# Reading a Binding Site Through Its Mutants

The most distinctive residue of this site is a phenylalanine in the middle of a short target strand. Its backbone can pair with a binder strand, while its aromatic ring offers a greasy surface to a helix. The target is a Lin1244/Lin1753-like N-terminal domain-containing protein from Bacteria, and the binder is a 65-residue minibinder. Structures and outcomes alike were computed, with each judgement of binding derived from a predicted complex and none from a measurement. Whether any of these designs really binds is unknown.

Target sequence: MDYFPFDVDFFEDEKIAAISGEFGLKGEIVAVKLLCAIYRNGYFILWSDMLRLKILRDLPGVSPDLLDKIVNRLVRWEFFDKALFDSVGVLTSRGIQKRYLSVARRRTGTEEMPYLVVDVDGNPLQSELLSTETPQSKVNERKKEIFPL

Starting design: SSVFFKGNIMMINPNMSERDLIFVIYYALAKRLGEPPIEDPEDITDEDFEEVMRLLDSEDEESSQ

Predicted structure:
Amino acid sequence: MDYFPFDVDFFEDEKIAAISGEFGLKGEIVAVKLLCAIYRNGYFILWSDMLRLKILRDLPGVSPDLLDKIVNRLVRWEFFDKALFDSVGVLTSRGIQKRYLSVARRRTGTEEMPYLVVDVDGNPLQSELLSTETPQSKVNERKKEIFPL
Amino acid sequence: SSVFFKGNIMMINPNMSERDLIFVIYYALAKRLGEPPIEDPEDITDEDFEEVMRLLDSEDEESSQ
Repeated sequence: MDYFPFDVDFFEDEKIAAISGEFGLKGEIVAVKLLCAIYRNGYFILWSDMLRLKILRDLPGVSPDLLDKIVNRLVRWEFFDKALFDSVGVLTSRGIQKRYLSVARRRTGTEEMPYLVVDVDGNPLQSELLSTETPQSKVNERKKEIFPL
Repeated sequence: SSVFFKGNIMMINPNMSERDLIFVIYYALAKRLGEPPIEDPEDITDEDFEEVMRLLDSEDEESSQ
């Protein structure tokens, strides 16, 4: 992949702002390097010991413990999908996959694309909106509020 | 270059150089501070680049015991 889109307001997102507040520029640069690693590999990457060591080589001011804290916070704040990270150790997100699909434009109905959390149009797959709790809501239009991230 | 703008979207080569990565961080910092950001990576001064590198190279005191 030659280029991926990066929102100029990326650092104003509340999840990244939390990383900046806790870790400063080190947290921000780790987040960007992880995005680069993910898009270099497609739309997901395994959080492996080899990847960890590569990042530590590239960022000598970041200790192993600090790197692990930053990654765990990125997952905790759901910048990366928490369910996939906890179950299979994969770093990805809906936003990453939406951007990948918008650029790559590679869809084959028979090819497997593992760890997707969006459909081929970039819409969320894990809509838990099926659970109806209070009967007060009158849903007359099929308007879904989608909050990209 | 490894970074360029397309409207309000930054297009990033995932294999960008360390200098281009520092530009991305500098852009974010300038924007956060309300300063007009540099929109061409080649316009970053060596002074600005070294300041960001200094902040990134400072050691984590808890880890360096």

That phenylalanine is the target's Phe6. In the starting model, the binder's Met10 paired with it backbone to backbone, and the binder's Ile12 did the same with the target's Phe4. The binder's first helix lay across the target's Phe11, Glu28, Ile29 and Val32, while its second helix met the target's Leu25 and Lys26. The starting design was the first baseline. Each mutant below was compared with the baseline of its moment and replaced it only if predicted to be better.

## 1. L21W and V24I

Both substitutions were in the binder's first helix. Leu21 had packed on the target's Ile29, Val32 and Lys33, and Val24 on its Phe6.

The mutant was expected to be a weaker binder, so the baseline stayed. Trp21 kept Ile29 and Lys33 and reached the target's Leu59, but lost Val32. Ile24 touched Phe11 and Val32 instead of Phe6. The binder's Ser58 also lost its backbone hydrogen bond to the target's Lys26. Tryptophan's bulk may have fitted poorly, though the pair cannot be separated.

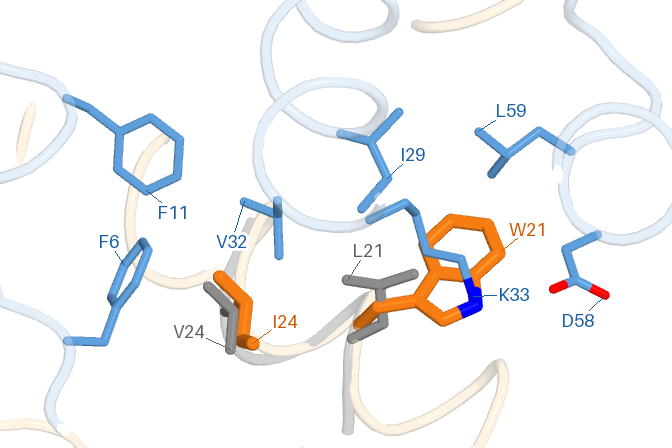
L21W and V24I are shown with the old side chains in gray, the new ones in orange, and the target's Phe6, Phe11, Ile29, Val32, Lys33, Asp58 and Leu59 in blue. Throughout, dashed lines are the polar contacts of just the one model drawn; the text counts only contacts that most of the models share.

## 2. P14I and N15S

These substitutions fell in the loop before the first helix. Pro14 had packed on the target's Phe4, Cys36, Tyr39 and Arg40, with a backbone hydrogen bond to Arg40. Asn15 had also hydrogen-bonded to Arg40 and packed on it.

The substitutions were expected to reduce affinity, and the baseline was kept. Ile14 formed a backbone pairing with the target's Asp2 and packed on Asp2, Tyr39 and Arg40, but left Phe4 and Cys36. Ser15 hardly reached Arg40. Serine is shorter than asparagine and lacks its amide, which may have cost the polar contact.

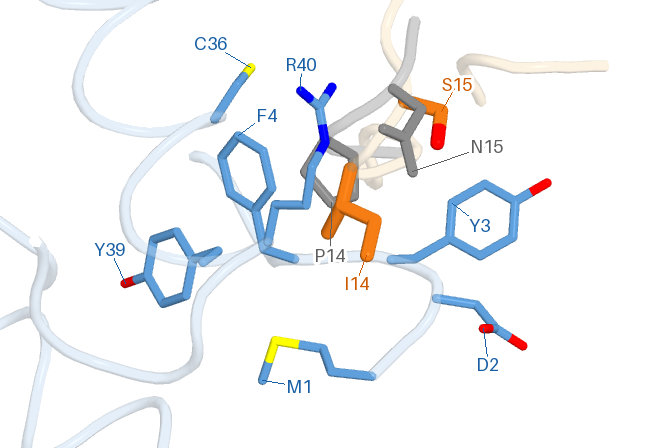
P14I and N15S are drawn with the target's Met1, Asp2, Tyr3, Phe4, Cys36, Tyr39 and Arg40.

## 3. L56M

Leu56, in the binder's second helix, had packed on the target's Leu25, Lys26 and Ile29. This substitution was made alone.

The modelled interface improved greatly, and L56M joined the baseline. Met56 touched the same three residues. Nearby, the binder's Glu59 gained a side-chain hydrogen bond to the backbone of Leu25, and Ile25 gained Phe11, while Ser58 lost its bond to Lys26. Methionine's longer, more flexible side chain may have suited this surface better, but the direct contacts alone do not explain so large a gain.

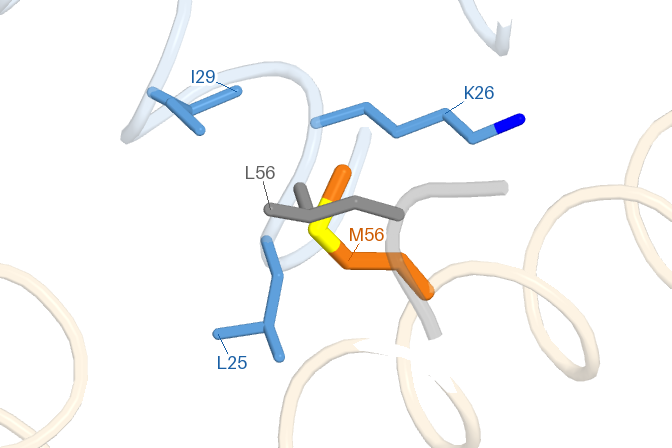
L56M is drawn with the target's Leu25, Lys26 and Ile29.

## 4. S1M and K31L

Ser1, at the binder's start, had made a backbone hydrogen bond to the target's Tyr3. Lys31, in the first helix, had formed a salt bridge with the target's Asp9.

This mutant was expected to be a far weaker binder; the baseline did not change. Met1 kept the bond to Tyr3, whereas Leu31 packed on the target's Val8 and lost the salt bridge. The binder's Phe5 and Asn8 also lost contacts with Val8, including Asn8's backbone pairing, and Val24 lost Phe6. Removing the positive charge opposite Asp9 is a likely contributor, although S1M came with it.

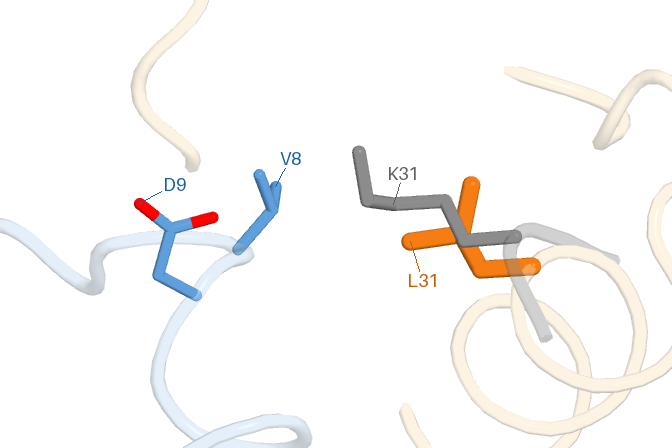
K31L is drawn with the target's Val8 and Asp9.

## 5. K31R and E59Q

Lys31 again began in its salt bridge with the target's Asp9. Glu59, in the second helix, had packed on the target's Gly24 and Leu25, and its side chain had hydrogen-bonded to the backbone of Leu25.

The pair was expected to enhance affinity, and both substitutions entered the baseline. Arg31 kept the salt bridge and added packing on the target's Val8. Gln59 kept the bond to Leu25's backbone but lost its packing there, and Val24 lost Phe11. Arginine's larger, still positive side chain may have helped, but the shares of the two substitutions are unknown.

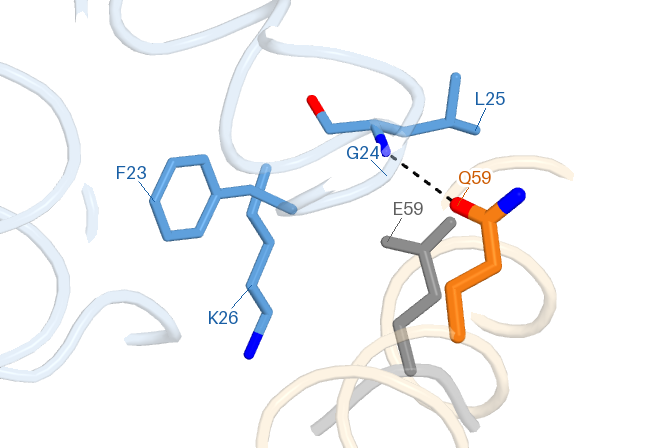
E59Q is drawn with the target's Phe23, Gly24, Leu25 and Lys26.

## 6. V24I and L55F

Val24 had packed on the target's Phe6, and Leu55, in the second helix, on the target's Leu25.

The modelled interface deteriorated sharply, leaving the baseline as it was. Yet Ile24 touched both Phe6 and Phe11, Phe55 still packed on Leu25, and Gln59 regained Gly24. The contacts do not explain the loss, nor do they show which substitution caused it.

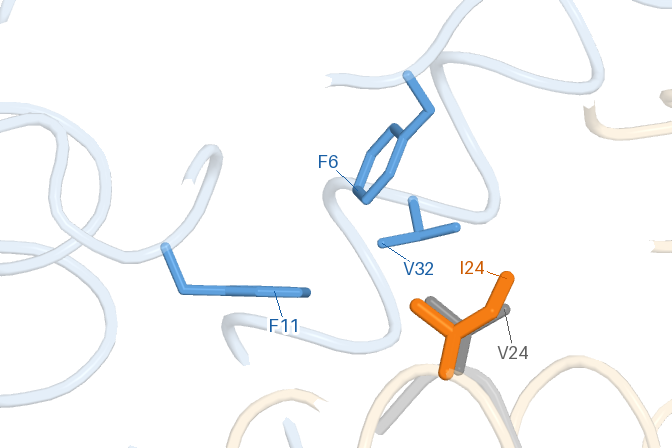
V24I is drawn with the target's Phe6, Phe11 and Val32.

## 7. I25W and A28V

Ile25 had packed on the target's Phe11, Leu25, Glu28 and Ile29. Ala28, one helical turn further along, had packed on Phe11.

With both enlarged, the mutant was expected to be a much weaker binder, and it was not adopted. Trp25 kept all its partners and gained a hydrogen bond to Glu28; Val28 touched Phe6 as well as Phe11. Elsewhere, the binder's Phe5 lost Val8, Leu29 lost Leu25, and Gln59 lost its bond to Leu25's backbone. The added bulk may have disturbed these neighbors.

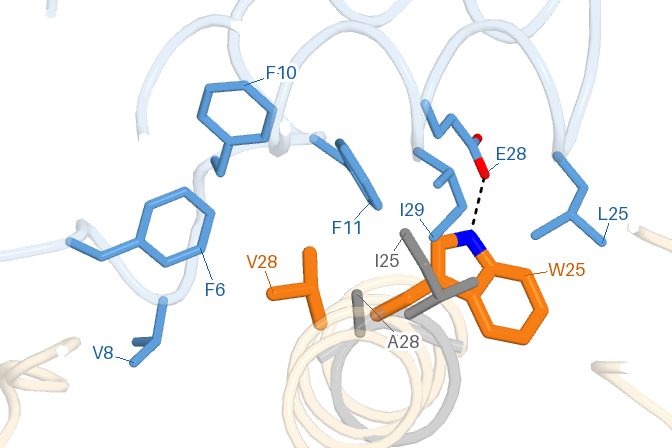
I25W and A28V are drawn with the target's Phe6, Val8, Phe10, Phe11, Leu25, Glu28 and Ile29.

## 8. N13K

Asn13, in the loop after the binder's second strand, had packed on the target's Tyr3. It was the only residue changed.

The substitution was expected to reduce affinity greatly, so the baseline remained. Lys13 still packed on Tyr3, but the binder's Asn8 lost both its backbone pairing and its packing with the target's Val8. That loss may account for the result, though the contacts do not show how position 13 caused it.

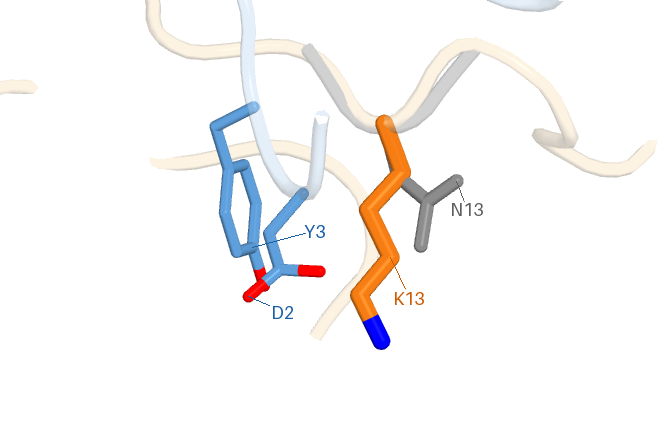
N13K is drawn with the target's Asp2 and Tyr3.

## 9. Y27F

Tyr27, in the first helix, had packed on the target's Val8. The substitution removed only its hydroxyl.

The predicted affinity was essentially unchanged, and the baseline kept its tyrosine. Phe27 packed on Val8 as before. The aromatic ring probably supplied what mattered here, since the hydroxyl had no recorded target contact.

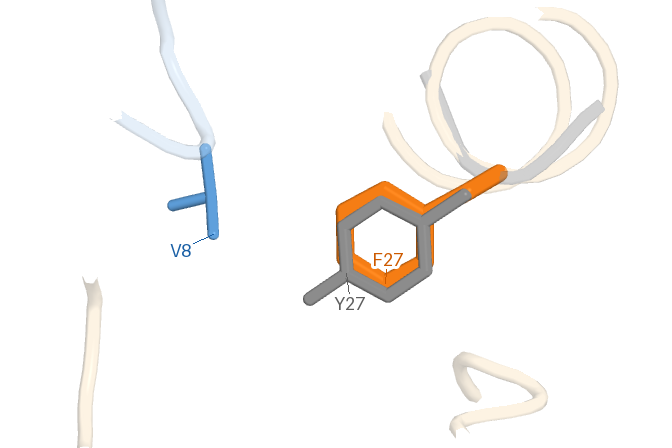
Y27F is drawn with the target's Val8.

## 10. I9N and R32M

Ile9, in the second strand, had packed on the target's Pro5. Arg32, in the first helix, had formed a salt bridge with the target's Glu28.

A far weaker binder was expected, and neither substitution was carried forward. Asn9 touched Pro5 and Phe6, while Met32 packed on Phe11 without the salt bridge. The binder's Asn8 gained a hydrogen bond to Asp7 but lost its packing on Val8, and Ile25 lost Leu25. The missing charge pair may have contributed, but I9N cannot be excluded.

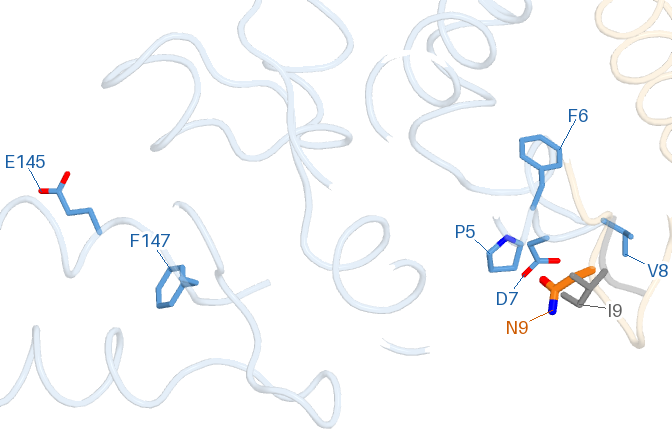
I9N is drawn with the target's Pro5, Phe6, Asp7, Val8, Glu145 and Phe147.

## 11. I9V and M56L

Ile9 had packed on the target's Pro5. Met56 had packed on Leu25, Lys26 and Ile29, and M56L returned that position to its original leucine.

The modelled interface deteriorated badly, so the baseline held. Val9 and Leu56 kept every direct partner of the residues they replaced; only Asn8's packing on the target's Val8 disappeared. The result agreed with the earlier gain from L56M, but valine's share stayed open.

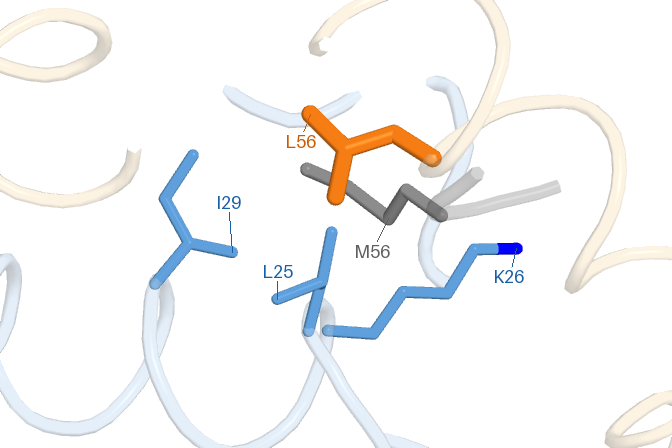
M56L is drawn with the target's Leu25, Lys26 and Ile29.

## 12. F4Y and E18F

Phe4, in the binder's first strand, had packed on the target's Tyr3. Glu18, near the start of the first helix, had only grazed the target's Asp58.

Together they were expected to make a stronger binder, and both joined the baseline. Tyr4 still packed on Tyr3, while Phe18 packed on Ile29, Leu59 and Pro60. Val24 regained Phe11, though Pro14 lost Tyr39 and Met56 lost Ile29. Replacing an acid near another acid with a greasy ring is a plausible cause, but F4Y was not tested apart.

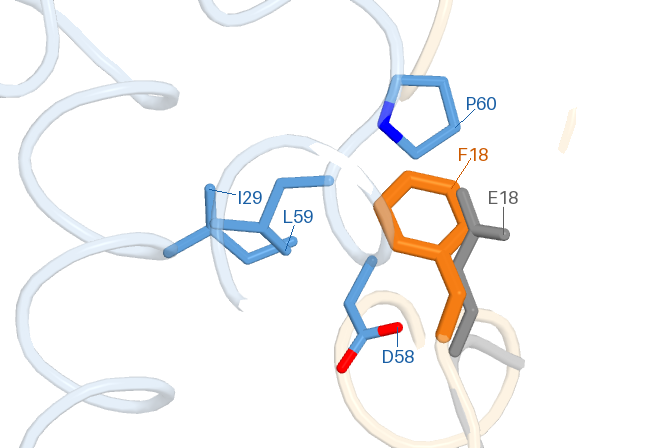
E18F is drawn with the target's Ile29, Asp58, Leu59 and Pro60.

## 13. N13K and A28G

Asn13 had packed on the target's Tyr3, and Ala28 on its Phe11.

The mutant was expected to bind about as well as the baseline, which was retained. Lys13 kept Tyr3, while Gly28, with no side chain beyond hydrogen, scarcely met Phe11. Pro14 regained Tyr39, Val24 gained Val32, and Met56 regained Ile29. These gains may have offset the lost alanine contact.

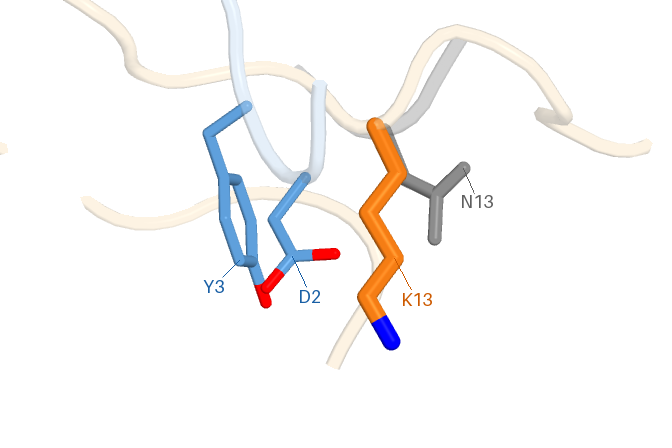
N13K is drawn with the target's Asp2 and Tyr3.

## 14. N8K

Asn8, in the loop between the binder's first two strands, had paired backbone to backbone with the target's Val8 and packed on it.

No real change in affinity was expected, and the baseline kept Asn8. Lys8 preserved both contacts. Because the hydrogen bond used the backbone, it probably depended little on the side chain.

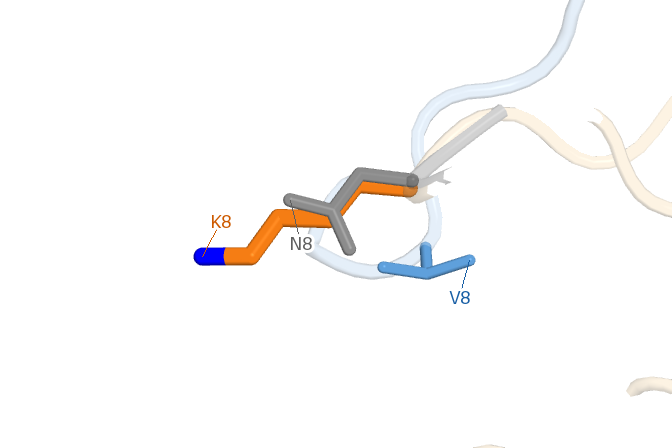
N8K is drawn with the target's Val8.

## 15. V24I and M53K

Val24 had packed on the target's Phe6 and Phe11. Met53, in the second helix, had no lasting contact with the target.

The modelled interface was rated level with the baseline, which stood. Ile24 added Val32 to its partners, and Lys53 remained without one. Pro14, Met16 and Met56 gained contacts with Tyr39, Cys36 and Ile29, respectively. These additions brought no predicted benefit, for reasons the contacts do not reveal.

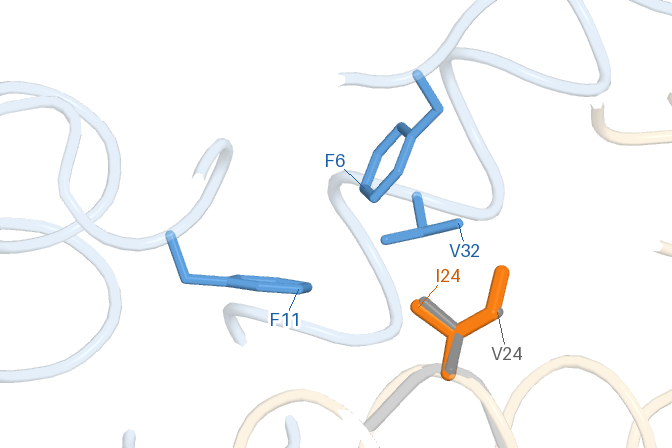
V24I is drawn with the target's Phe6, Phe11 and Val32.

## 16. N13K

Asn13 had packed on the target's Tyr3, and this time it was changed alone on the baseline carrying Tyr4 and Phe18.

Affinity was expected to stay about the same, and the baseline was unchanged. Lys13 kept Tyr3, and Pro14 regained Tyr39. Unlike in the earlier N13K mutant, Asn8 kept its contacts with Val8, which may be why the large loss did not recur.

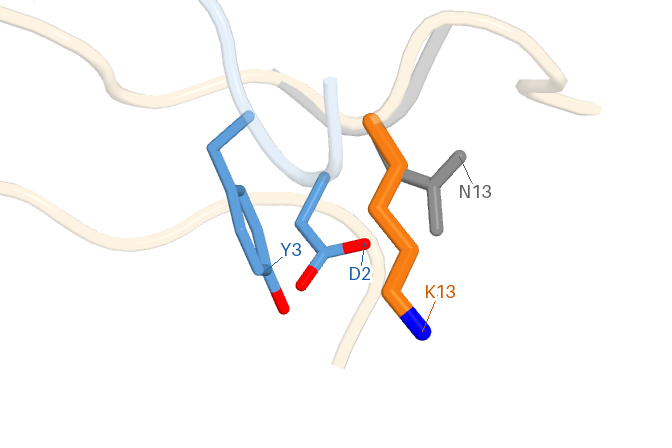
N13K is drawn with the target's Asp2 and Tyr3.

## 17. N13K and V24I

Asn13 had packed on the target's Tyr3, and Val24 on Phe6 and Phe11.

The pair was expected to match the baseline in affinity, and did not replace it. Both new side chains kept their predecessors' partners. Pro14 regained Tyr39, Met16 gained Cys36, and Leu21 gained Lys33. Both substitutions were conservative in contact terms, which fits the flat result.

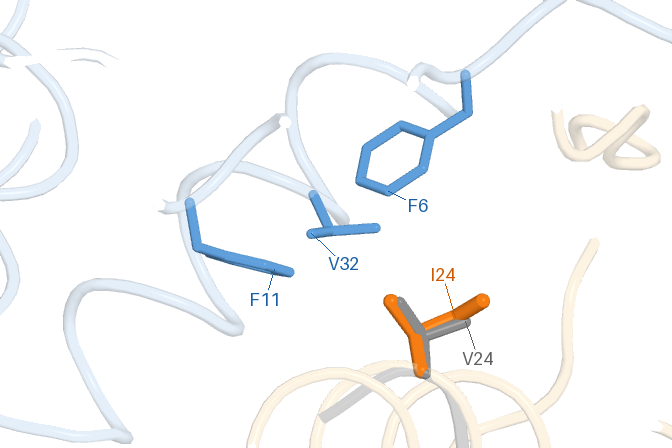
V24I is drawn with the target's Phe6, Phe11 and Val32.

## The final design

The overall best was the baseline established by F4Y and E18F, which also carried K31R, L56M and E59Q. It was expected to be a far stronger binder than the starting design, and its interface was predicted with confidence.

Final design: SSVYFKGNIMMINPNMSFRDLIFVIYYALARRLGEPPIEDPEDITDEDFEEVMRLMDSQDEESSQ

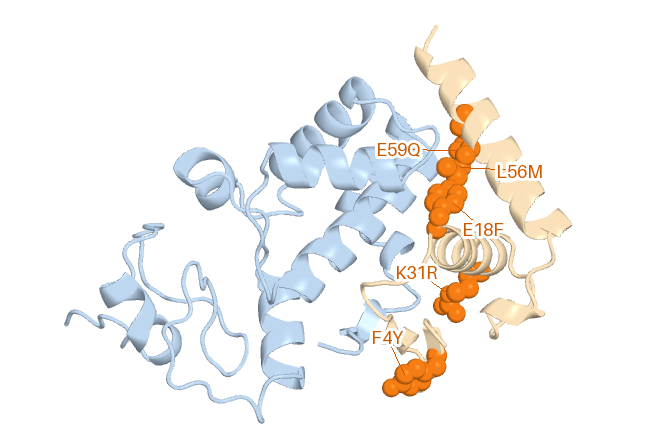
The whole final complex is shown with the target in pale blue, the binder in pale orange, and the side chains that differ from the start as orange spheres.

## What this target wants from a binder

The predictions favor a binder strand whose Met10 and Ile12 pair with the target's Phe6 and Phe4, extended by backbone pairing between the binder's Asn8 and the target's Val8. Lysine was tolerated at position 8, so the backbone seems to matter more there than the side chain. Ile9 is the safer choice, although both of its replacements were tested in company.

Along the first helix, they favor greasy side chains at positions 21 and 25, a small one at 28, and an aromatic one at 27. Valine and isoleucine both seem workable at 24. Phenylalanine at 18 looks promising beside Ile29, Leu59 and Pro60, with the caveat that it arrived with F4Y. Positive charge is favored at 31, facing Asp9, and at 32, facing Glu28; both losses of charge accompanied much weaker predicted binding, though never in isolation.

In the second helix, methionine at 56 has the clearest support, since L56M was tested alone. Leucine at 55 and glutamine at 59 are reasonable to keep, but their individual effects are unresolved. Pro14 and Asn15 suit the surface around Arg40 better than the isoleucine and serine tried together. Lysine at 13 depends on context: it was harmful on one baseline and neutral on a later one.

What the predictions advise against is added bulk at 21, 25 and 28, uncharged side chains at 31 and 32, and any change that disturbs the contacts around the target's Val8.